The target is a DNA-entry nuclease from Pseudomonadota.

Target sequence: MLSNPAPEPPPVEIEISRSRFPESATHIEEAQQAGKPSVLTIDRANAPANRRAALRGTPTQPGLDRDEYPGAMFNEGGKGASVKAINPSDNRGSGACMSSQCGGLPDGSKVHVKVTD

Starting nanobody, numbered sequentially along the chain: QVQLVESGGGLVQAGDSLRLSCAASGRTDDVLYLGWFRQAPGKERERVASIFVSGDSTDYADSVKGRFTISRDNAKRTLYLQMNTLKPEDTAVYYCAAFGEDDGEYWGQGTQVTVSS

Computed backbone of the complex, before any changes:
């Protein structure tokens, strides 16, 4: 049961609110300004490997999470991702916010990540 | 791991109301976002409504704003979708989903809602 792929749809817009997640939003903007891509490809299957590759060599700091941009759930994450120590509640909330906006989209789907507010 | 079970779907007439329920069980402490999604025949699954568990801020798809309300009862570990003024275009399988720390993503089996004209 094979079919020709449909024409690629435009990326789904993913918004991260500056007022709701200020540290994550700042990190996204800094990473994008430094050249990390804003259009990403969902790749949930590779997320554990991407996280290990992204965080390799960056030790944890007490009371902080190592935020990744692009995130591990994206093909463009992993080795070479921007890593910044930020507030854990901010990091975990913004991650779940992004995951929820990607909900229902199959791996291989394109998303465009932007900061709002 | 989180298990989600939807209920409350059915066949109704345009203009009617329905309330969907989603019972959550298992390790729910790490859940940060909850949402309702729907998939109509021949279409991609789409986000209908979501709620951030901290502070209960909500987001809705434009097509349901003013008609649908997401809410939760923390004590019962239950998520609700109140659907008012139903239209034939709301016909779909409705899914409950939970999004947590460490890219946790959990889905229910879905419940059919059919709105006849």
């Amino acid at each position: 049961m094979l079919s020709n792929p449909a024409p690629e749809p435009p990326p789904v817009e993913i918004e991260i609110s500056r007022s709701r997640f200020p540290e994550s939003a700042t990190h996204i903007e800094e990473a994008q300004q430094a050249g990390k891509p804003s259009v990403l490809t969902i790749d949930r299957a590779n997320a554990p490997a991407n996280r290990r590759a992204a965080l390799r060599g960056t030790p944890t700091q007490p009371g902080l999470d190592r935020d990744e941009y692009p995130g591990a759930m994206f093909n463009e994450g992993g080795k070479g991702a921007s890593v910044k120590a930020i507030n854990p509640s901010d990091n975990r909330g913004s991650g779940a916010c992004m995951s929820s906006q990607c909900g229902g989209l199959p791996d291989g789907s394109k998303v465009h990540v932007k900061v709002t507010d | 791991q989180v298990q989600l079970v939807e209920s409350g779907g059915g066949l109704v007439q345009a203009g009617d109301s329905l309330r969907l329920s989603c019972a959550a069980s298992g390790r729910t402490d790490d859940v940060l976002y909850l949402g309702w999604f729907r998939q109509a025949p021949g279409k991609e699954r789409e986000r209908v409504a979501s709620i951030f568990v901290s502070g209960d801020s909500t987001d809705y798809a434009d097509s349901v704003k003013g008609r649908f309300t997401i809410s939760r009862d923390n004590a019962k570990r239950t998520l609700y979708l109140q659907m008012n003024t139903l239209k034939p275009e709301d016909t779909a399988v409705y899914y409950c989903a939970a999004f947590g720390e460490d890219d946790g993503e959990y889905w229910g089996q879905g419940t059919q809602v059919t709105v006849s004209s």

All structures and effects described here come from a structure prediction model rather than from measurement, and real binding may differ.

The first candidate makes the binder substitutions L32N, F99R and G100P, and predicted affinity decreases sharply. In the starting design, L32 in CDR1 rests against target R92 and A96, F99 in CDR3 covers target S99, S100 and G103, and G100 grazes target A96. The variant cannot be placed reliably on the target. Replacing hydrophobic side chains with polar ones is a plausible cause, as is the backbone constraint of proline.

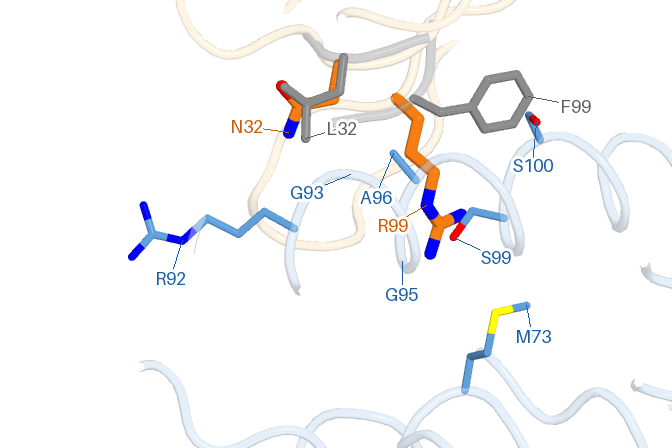
F99R and L32N, overlaid on the earlier pose, with old side chains in gray, new ones in orange, and target residues including R92, A96 and S100 in blue. Dashes in these pictures mark polar contacts in a single prediction; the text counts only contacts that most of the models share.

Combining L32W, Y33R and F99Y is strongly disfavored by the calculation. The original Y33 hydrogen-bonds to target R20 and lies against the target helix at A96, C97 and S100. No dependable binding mode emerges for the variant. An arginine at 33 may be repelled by target R20, and the larger side chains at 32 and 99 may not fit.

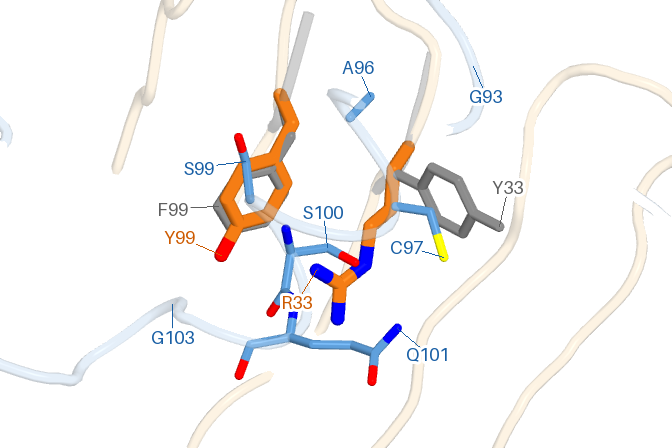
Y33R and F99Y, overlaid on the earlier pose beside target A96, C97, S99 and S100.

With Y33T, G100P and E101T, predicted affinity again falls steeply. T33 only brushes the helix and loses the hydrogen bond to target R20, while P100 makes no lasting contact. T101 still touches target R92 but cannot form the glutamate's salt bridge. These losses, or a distorted CDR3, seem to outweigh new packing between binder E105 and target R44.

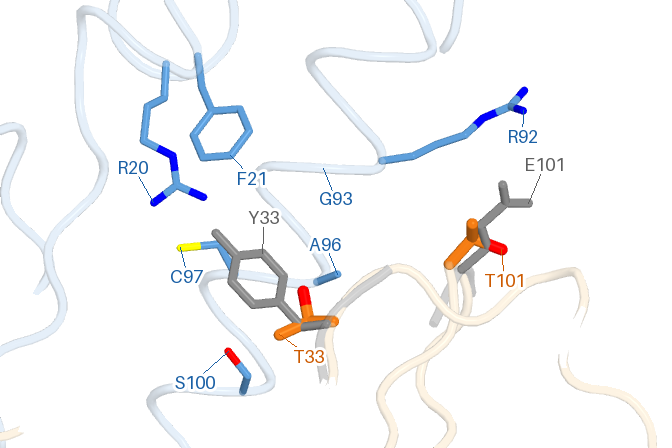
Y33T and E101T, with target R20, R92, A96 and S100.

The next candidate carries F52D, F99Q and E101Y, and the calculation strongly disfavors it. It removes the CDR2 ring that meets target R20, F21 and G93, along with the ring at 99 and the charge paired with target R92. The resulting complex is too uncertain to interpret, but losing so much nonpolar surface probably contributes.

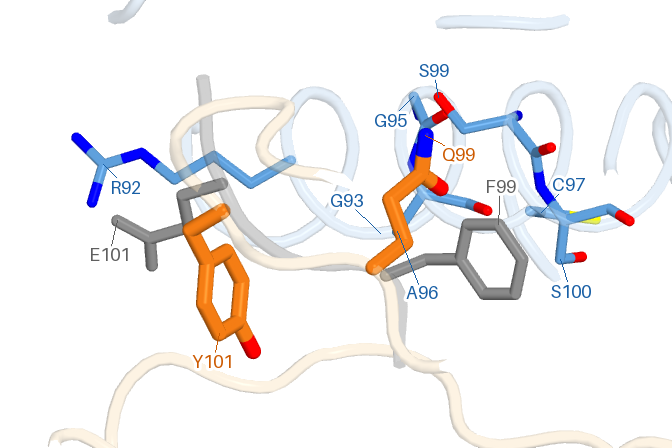
F99Q and E101Y, overlaid on the earlier pose near target R92, A96, S99 and S100.

V53A alone produces a large decrease in predicted affinity. Neither valine nor alanine at this CDR2 position is in consistent contact with the target, so the contacts do not explain the result.

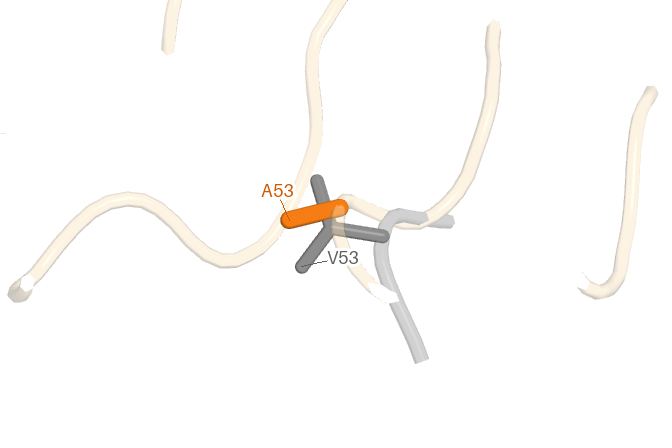
V53A, with no target residue near enough to draw.

S57K, also in CDR2, is favored by the calculation. The serine scarcely reaches target R20, whereas the lysine lies against it. Both lysine and arginine are positive, so the benefit presumably comes from the longer side chain's packing, perhaps helped by binder D59, which offsets the charge of R20 with a salt bridge. This candidate becomes the working design.

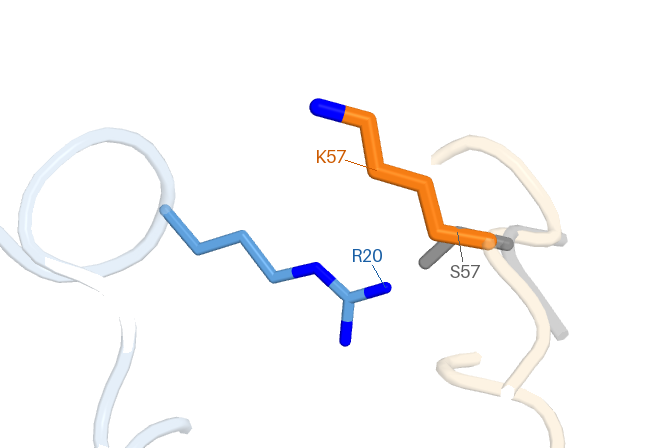
S57K beside target R20.

Y33R, K57G, F99H and D103E together lower predicted affinity greatly. Glycine removes the side chain just placed against target R20, positions 33 and 99 lose their original packing groups, and the acid that pairs with target R51 is lengthened. The model finds no convincing placement, so the effects cannot be separated, though both candidates containing Y33R have behaved this way.

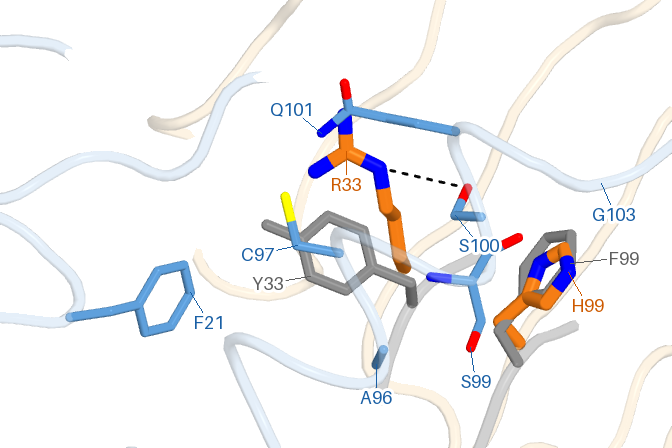
Y33R and F99H, with target F21, A96, C97, S99 and S100.

The calculation disfavors the set Y33V, K57S, E101D and E105L. V33 holds on to target A96 and S100 but not R20 or C97, while S57 hydrogen-bonds to R20. In CDR3, the shorter D101 loses the salt bridge to target R92, and the neutral L105 loses the one to target R44. Binder W107 also comes off target G104. Weaker charge pairing is a reasonable explanation, though no substitution is isolated.

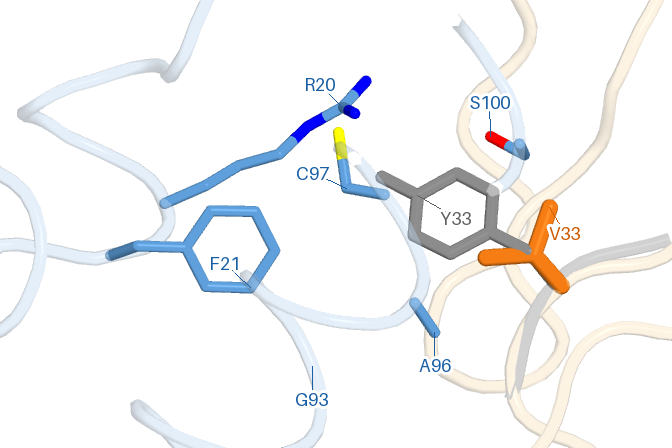
Y33V among target R20, A96, C97 and S100.

When L32I is made by itself, predicted affinity decreases. Isoleucine meets target R92 and A96 just as leucine does, so the contacts offer no reason. Its branch close to the backbone may sit less comfortably in this version of CDR1.

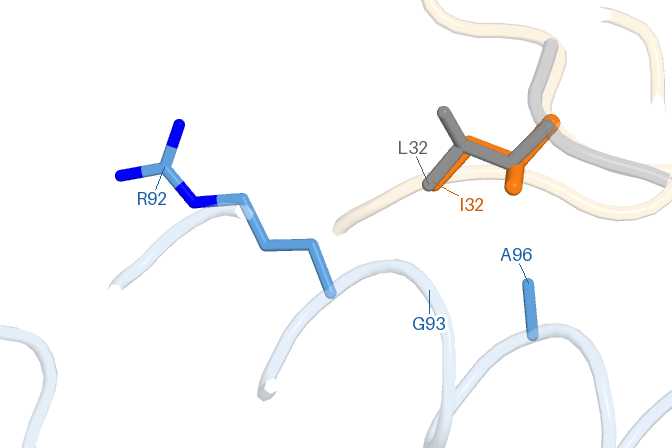
L32I next to target R92, G93 and A96.

A candidate with Y33D, F52Y, D59K and D103S is disfavored by the calculation. D33 and binder R47 both hydrogen-bond to target S100, Y52 extends its packing to target R20 and C97, and K59 pairs with target E15. However, the salt bridges from D59 to target R20 and from D103 to target R51 disappear, as does most of the packing at 33. The new contacts apparently do not make up for the old.

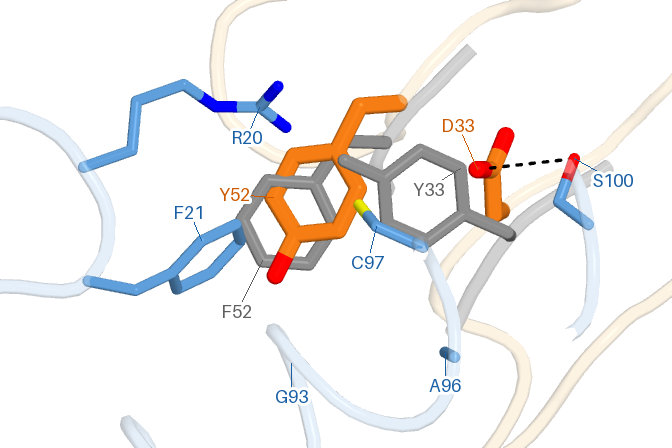
Y33D and F52Y, with target R20, F21, C97 and S100.

Y33S, D59N, E101K and E105K bring a steep drop in predicted affinity. They remove the acids paired with target R20, R92 and R44 and shrink the side chain over the helix, and the model no longer settles on a complex. Lysines facing R92 and R44 would probably turn attraction into repulsion.

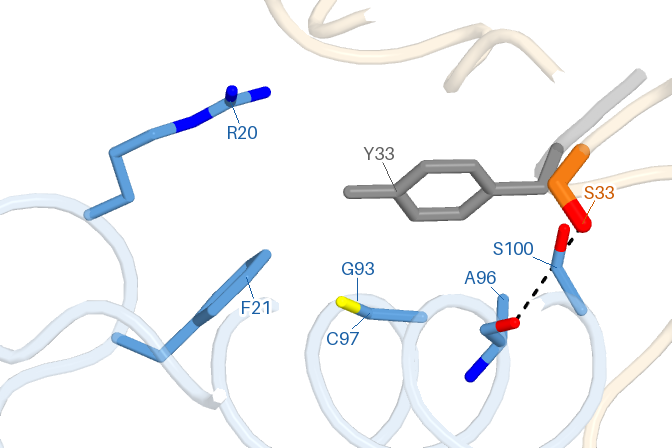
Y33S near target R20, A96, C97 and S100.

With D30S, Y33V, V53A and E101P, predicted affinity increases. V33 sits on target A96 and S100 without the tyrosine's hydrogen bond, and P101 touches target R92 without a salt bridge. S30 and A53 make no stable contact. Elsewhere, binder F52 shifts from target G93 to C97, and binder D56 gains a salt bridge to target R20.

V53A is strongly disfavored alone and Y33V appears in an earlier disfavored set, so the gain seems to depend on the combination. Smaller side chains may let CDR2 settle differently while proline stiffens CDR3. All four substitutions join K57 in the working design.

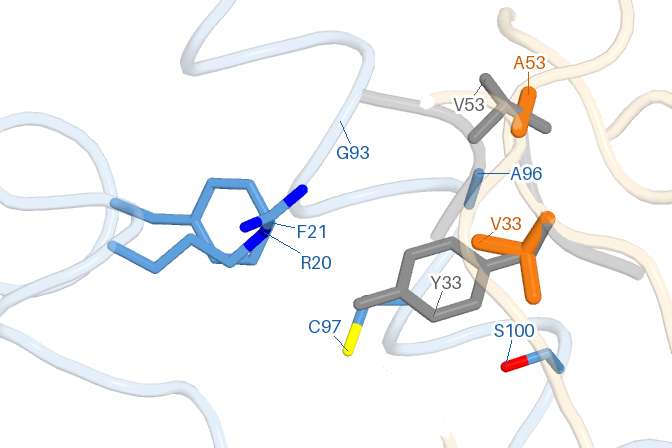
Y33V and V53A, with target R20, F21, A96, C97 and S100.

L32I, tried on this new background, leaves predicted affinity essentially unchanged. Isoleucine keeps target R92 and A96 and also reaches G93. Its earlier penalty is absent, possibly because the neighboring residue 33 is now smaller. The working design retains leucine.

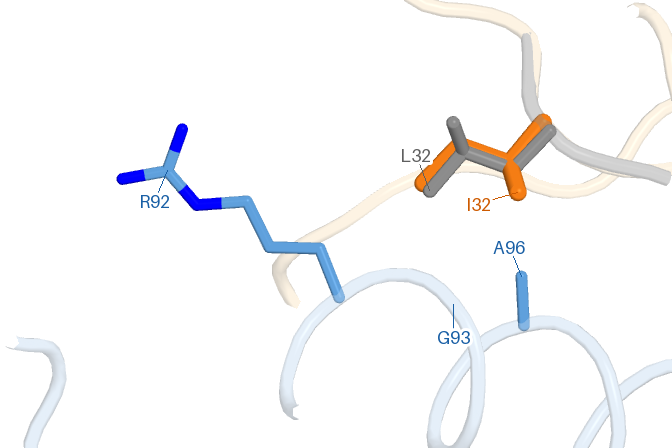
L32I against target R92, G93 and A96.

Combining L32I with S54D and P101E is disfavored by the calculation. I32 makes the same contacts as in the previous candidate, D54 only skims target R20 as the serine does, and E101 recovers its salt bridge to target R92. Since L32I alone is neutral here, the cost probably involves S54D, the loss of proline, or both. A restored salt bridge does not guarantee a better prediction.

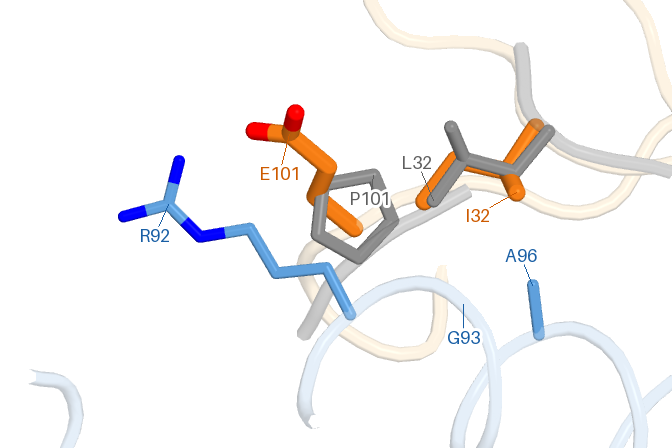
L32I and P101E, with target R92, G93 and A96.

The set L32I, F52M and G104S is favored by the calculation. I32 stays on target R92 and A96, M52 keeps target R20 and C97 but gives up F21, and binder S104, like the glycine before it, has no persistent contact. V33 now reaches target C97, while binder D56 loses its salt bridge to R20 and P101 its packing on R92.

Flexible methionine may allow a closer fit against the helix, although an effect of S104 on the shape of CDR3 is also possible. All three substitutions pass into the working design.

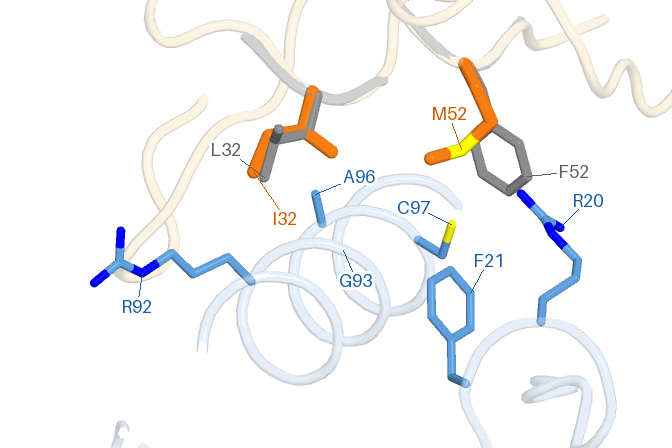
L32I and F52M, with target R20, F21, R92, A96 and C97.

K57D makes no appreciable difference to predicted affinity. Aspartate keeps the packing against target R20 and adds a salt bridge. That opposite charges fare alike suggests contact matters more than charge here, perhaps because binder D59 already pairs with this arginine. K57 stays in the working design.

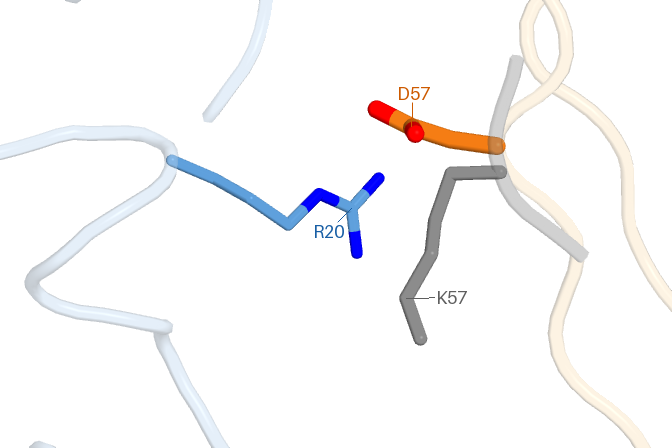
K57D beside target R20.

F99Y, G100A, D103E and E105L cause a large decrease in predicted affinity. In the working design, F99 covers target S99, S100 and G103, D103 pairs with target R51 and touches M73, and E105 pairs with target R44. The variant yields no trustworthy complex. An added hydroxyl and methyl may crowd the helix, and leucine cannot replace the charge at 105.

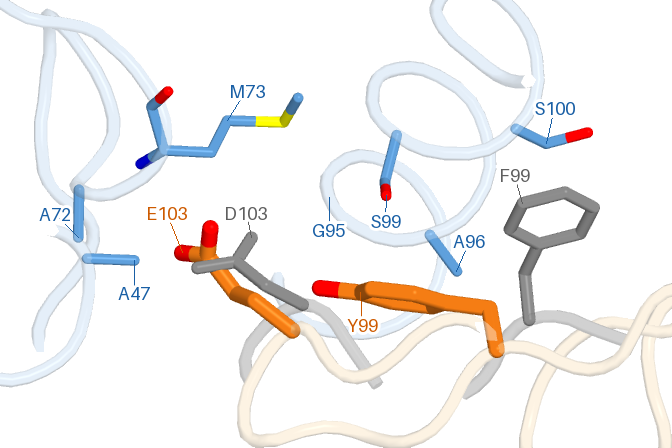
F99Y and D103E, with target A47, M73, A96, S99 and S100.

The best design overall carries D30S, L32I, Y33V, F52M, V53A, S57K, E101P and G104S. Its predicted affinity is far higher than that of the start, and its interface is modelled with confidence.

Final sequence: QVQLVESGGGLVQAGDSLRLSCAASGRTDSVIVLGWFRQAPGKERERVASIMASGDKTDYADSVKGRFTISRDNAKRTLYLQMNTLKPEDTAVYYCAAFGPDDSEYWGQGTQVTVSS

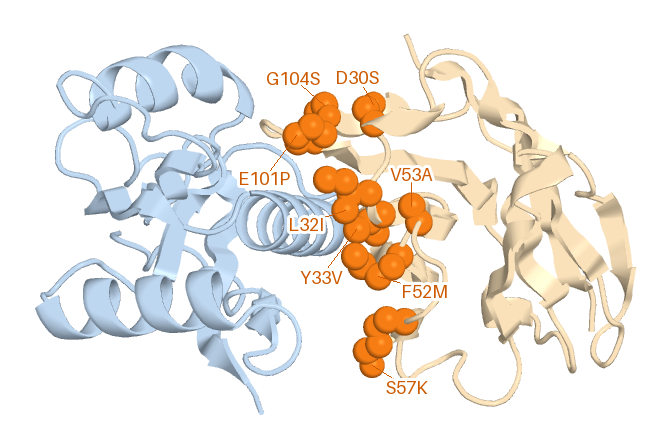
The final complex, with the target in pale blue, the binder in pale orange, and side chains that differ from the start as orange spheres.

Against this target, the predictions favor a nonpolar center bordered by acids. Binder I32, V33 and M52 cover the target helix at R92, A96, C97 and S100, and F99 extends that cover to target S99 and G103. Framework residues F37, R45 and W107, which no candidate varies, meet target G103 and G104. Moderate aliphatic side chains suit 32, 33 and 52 in the company of A53 and P101, and are best carried over as a group, since neither L32I nor V53A helps alone. Phenylalanine is the safest choice at 99: every candidate replacing it is strongly disfavored, although each has other substitutions too.

Around that center, the favored design answers the target's arginines with acids: binder D59 for R20, D102 and D103 for R51, and E105 for R44. Position 57 appears to need a side chain that packs against R20, with lysine and aspartate doing about equally well, and position 101 need not form a salt bridge to R92. The predictions argue against combinations that strip or reverse the acids at 59, 103 and 105, put a charged or small polar residue at 33, or replace binder G100 beside the target helix.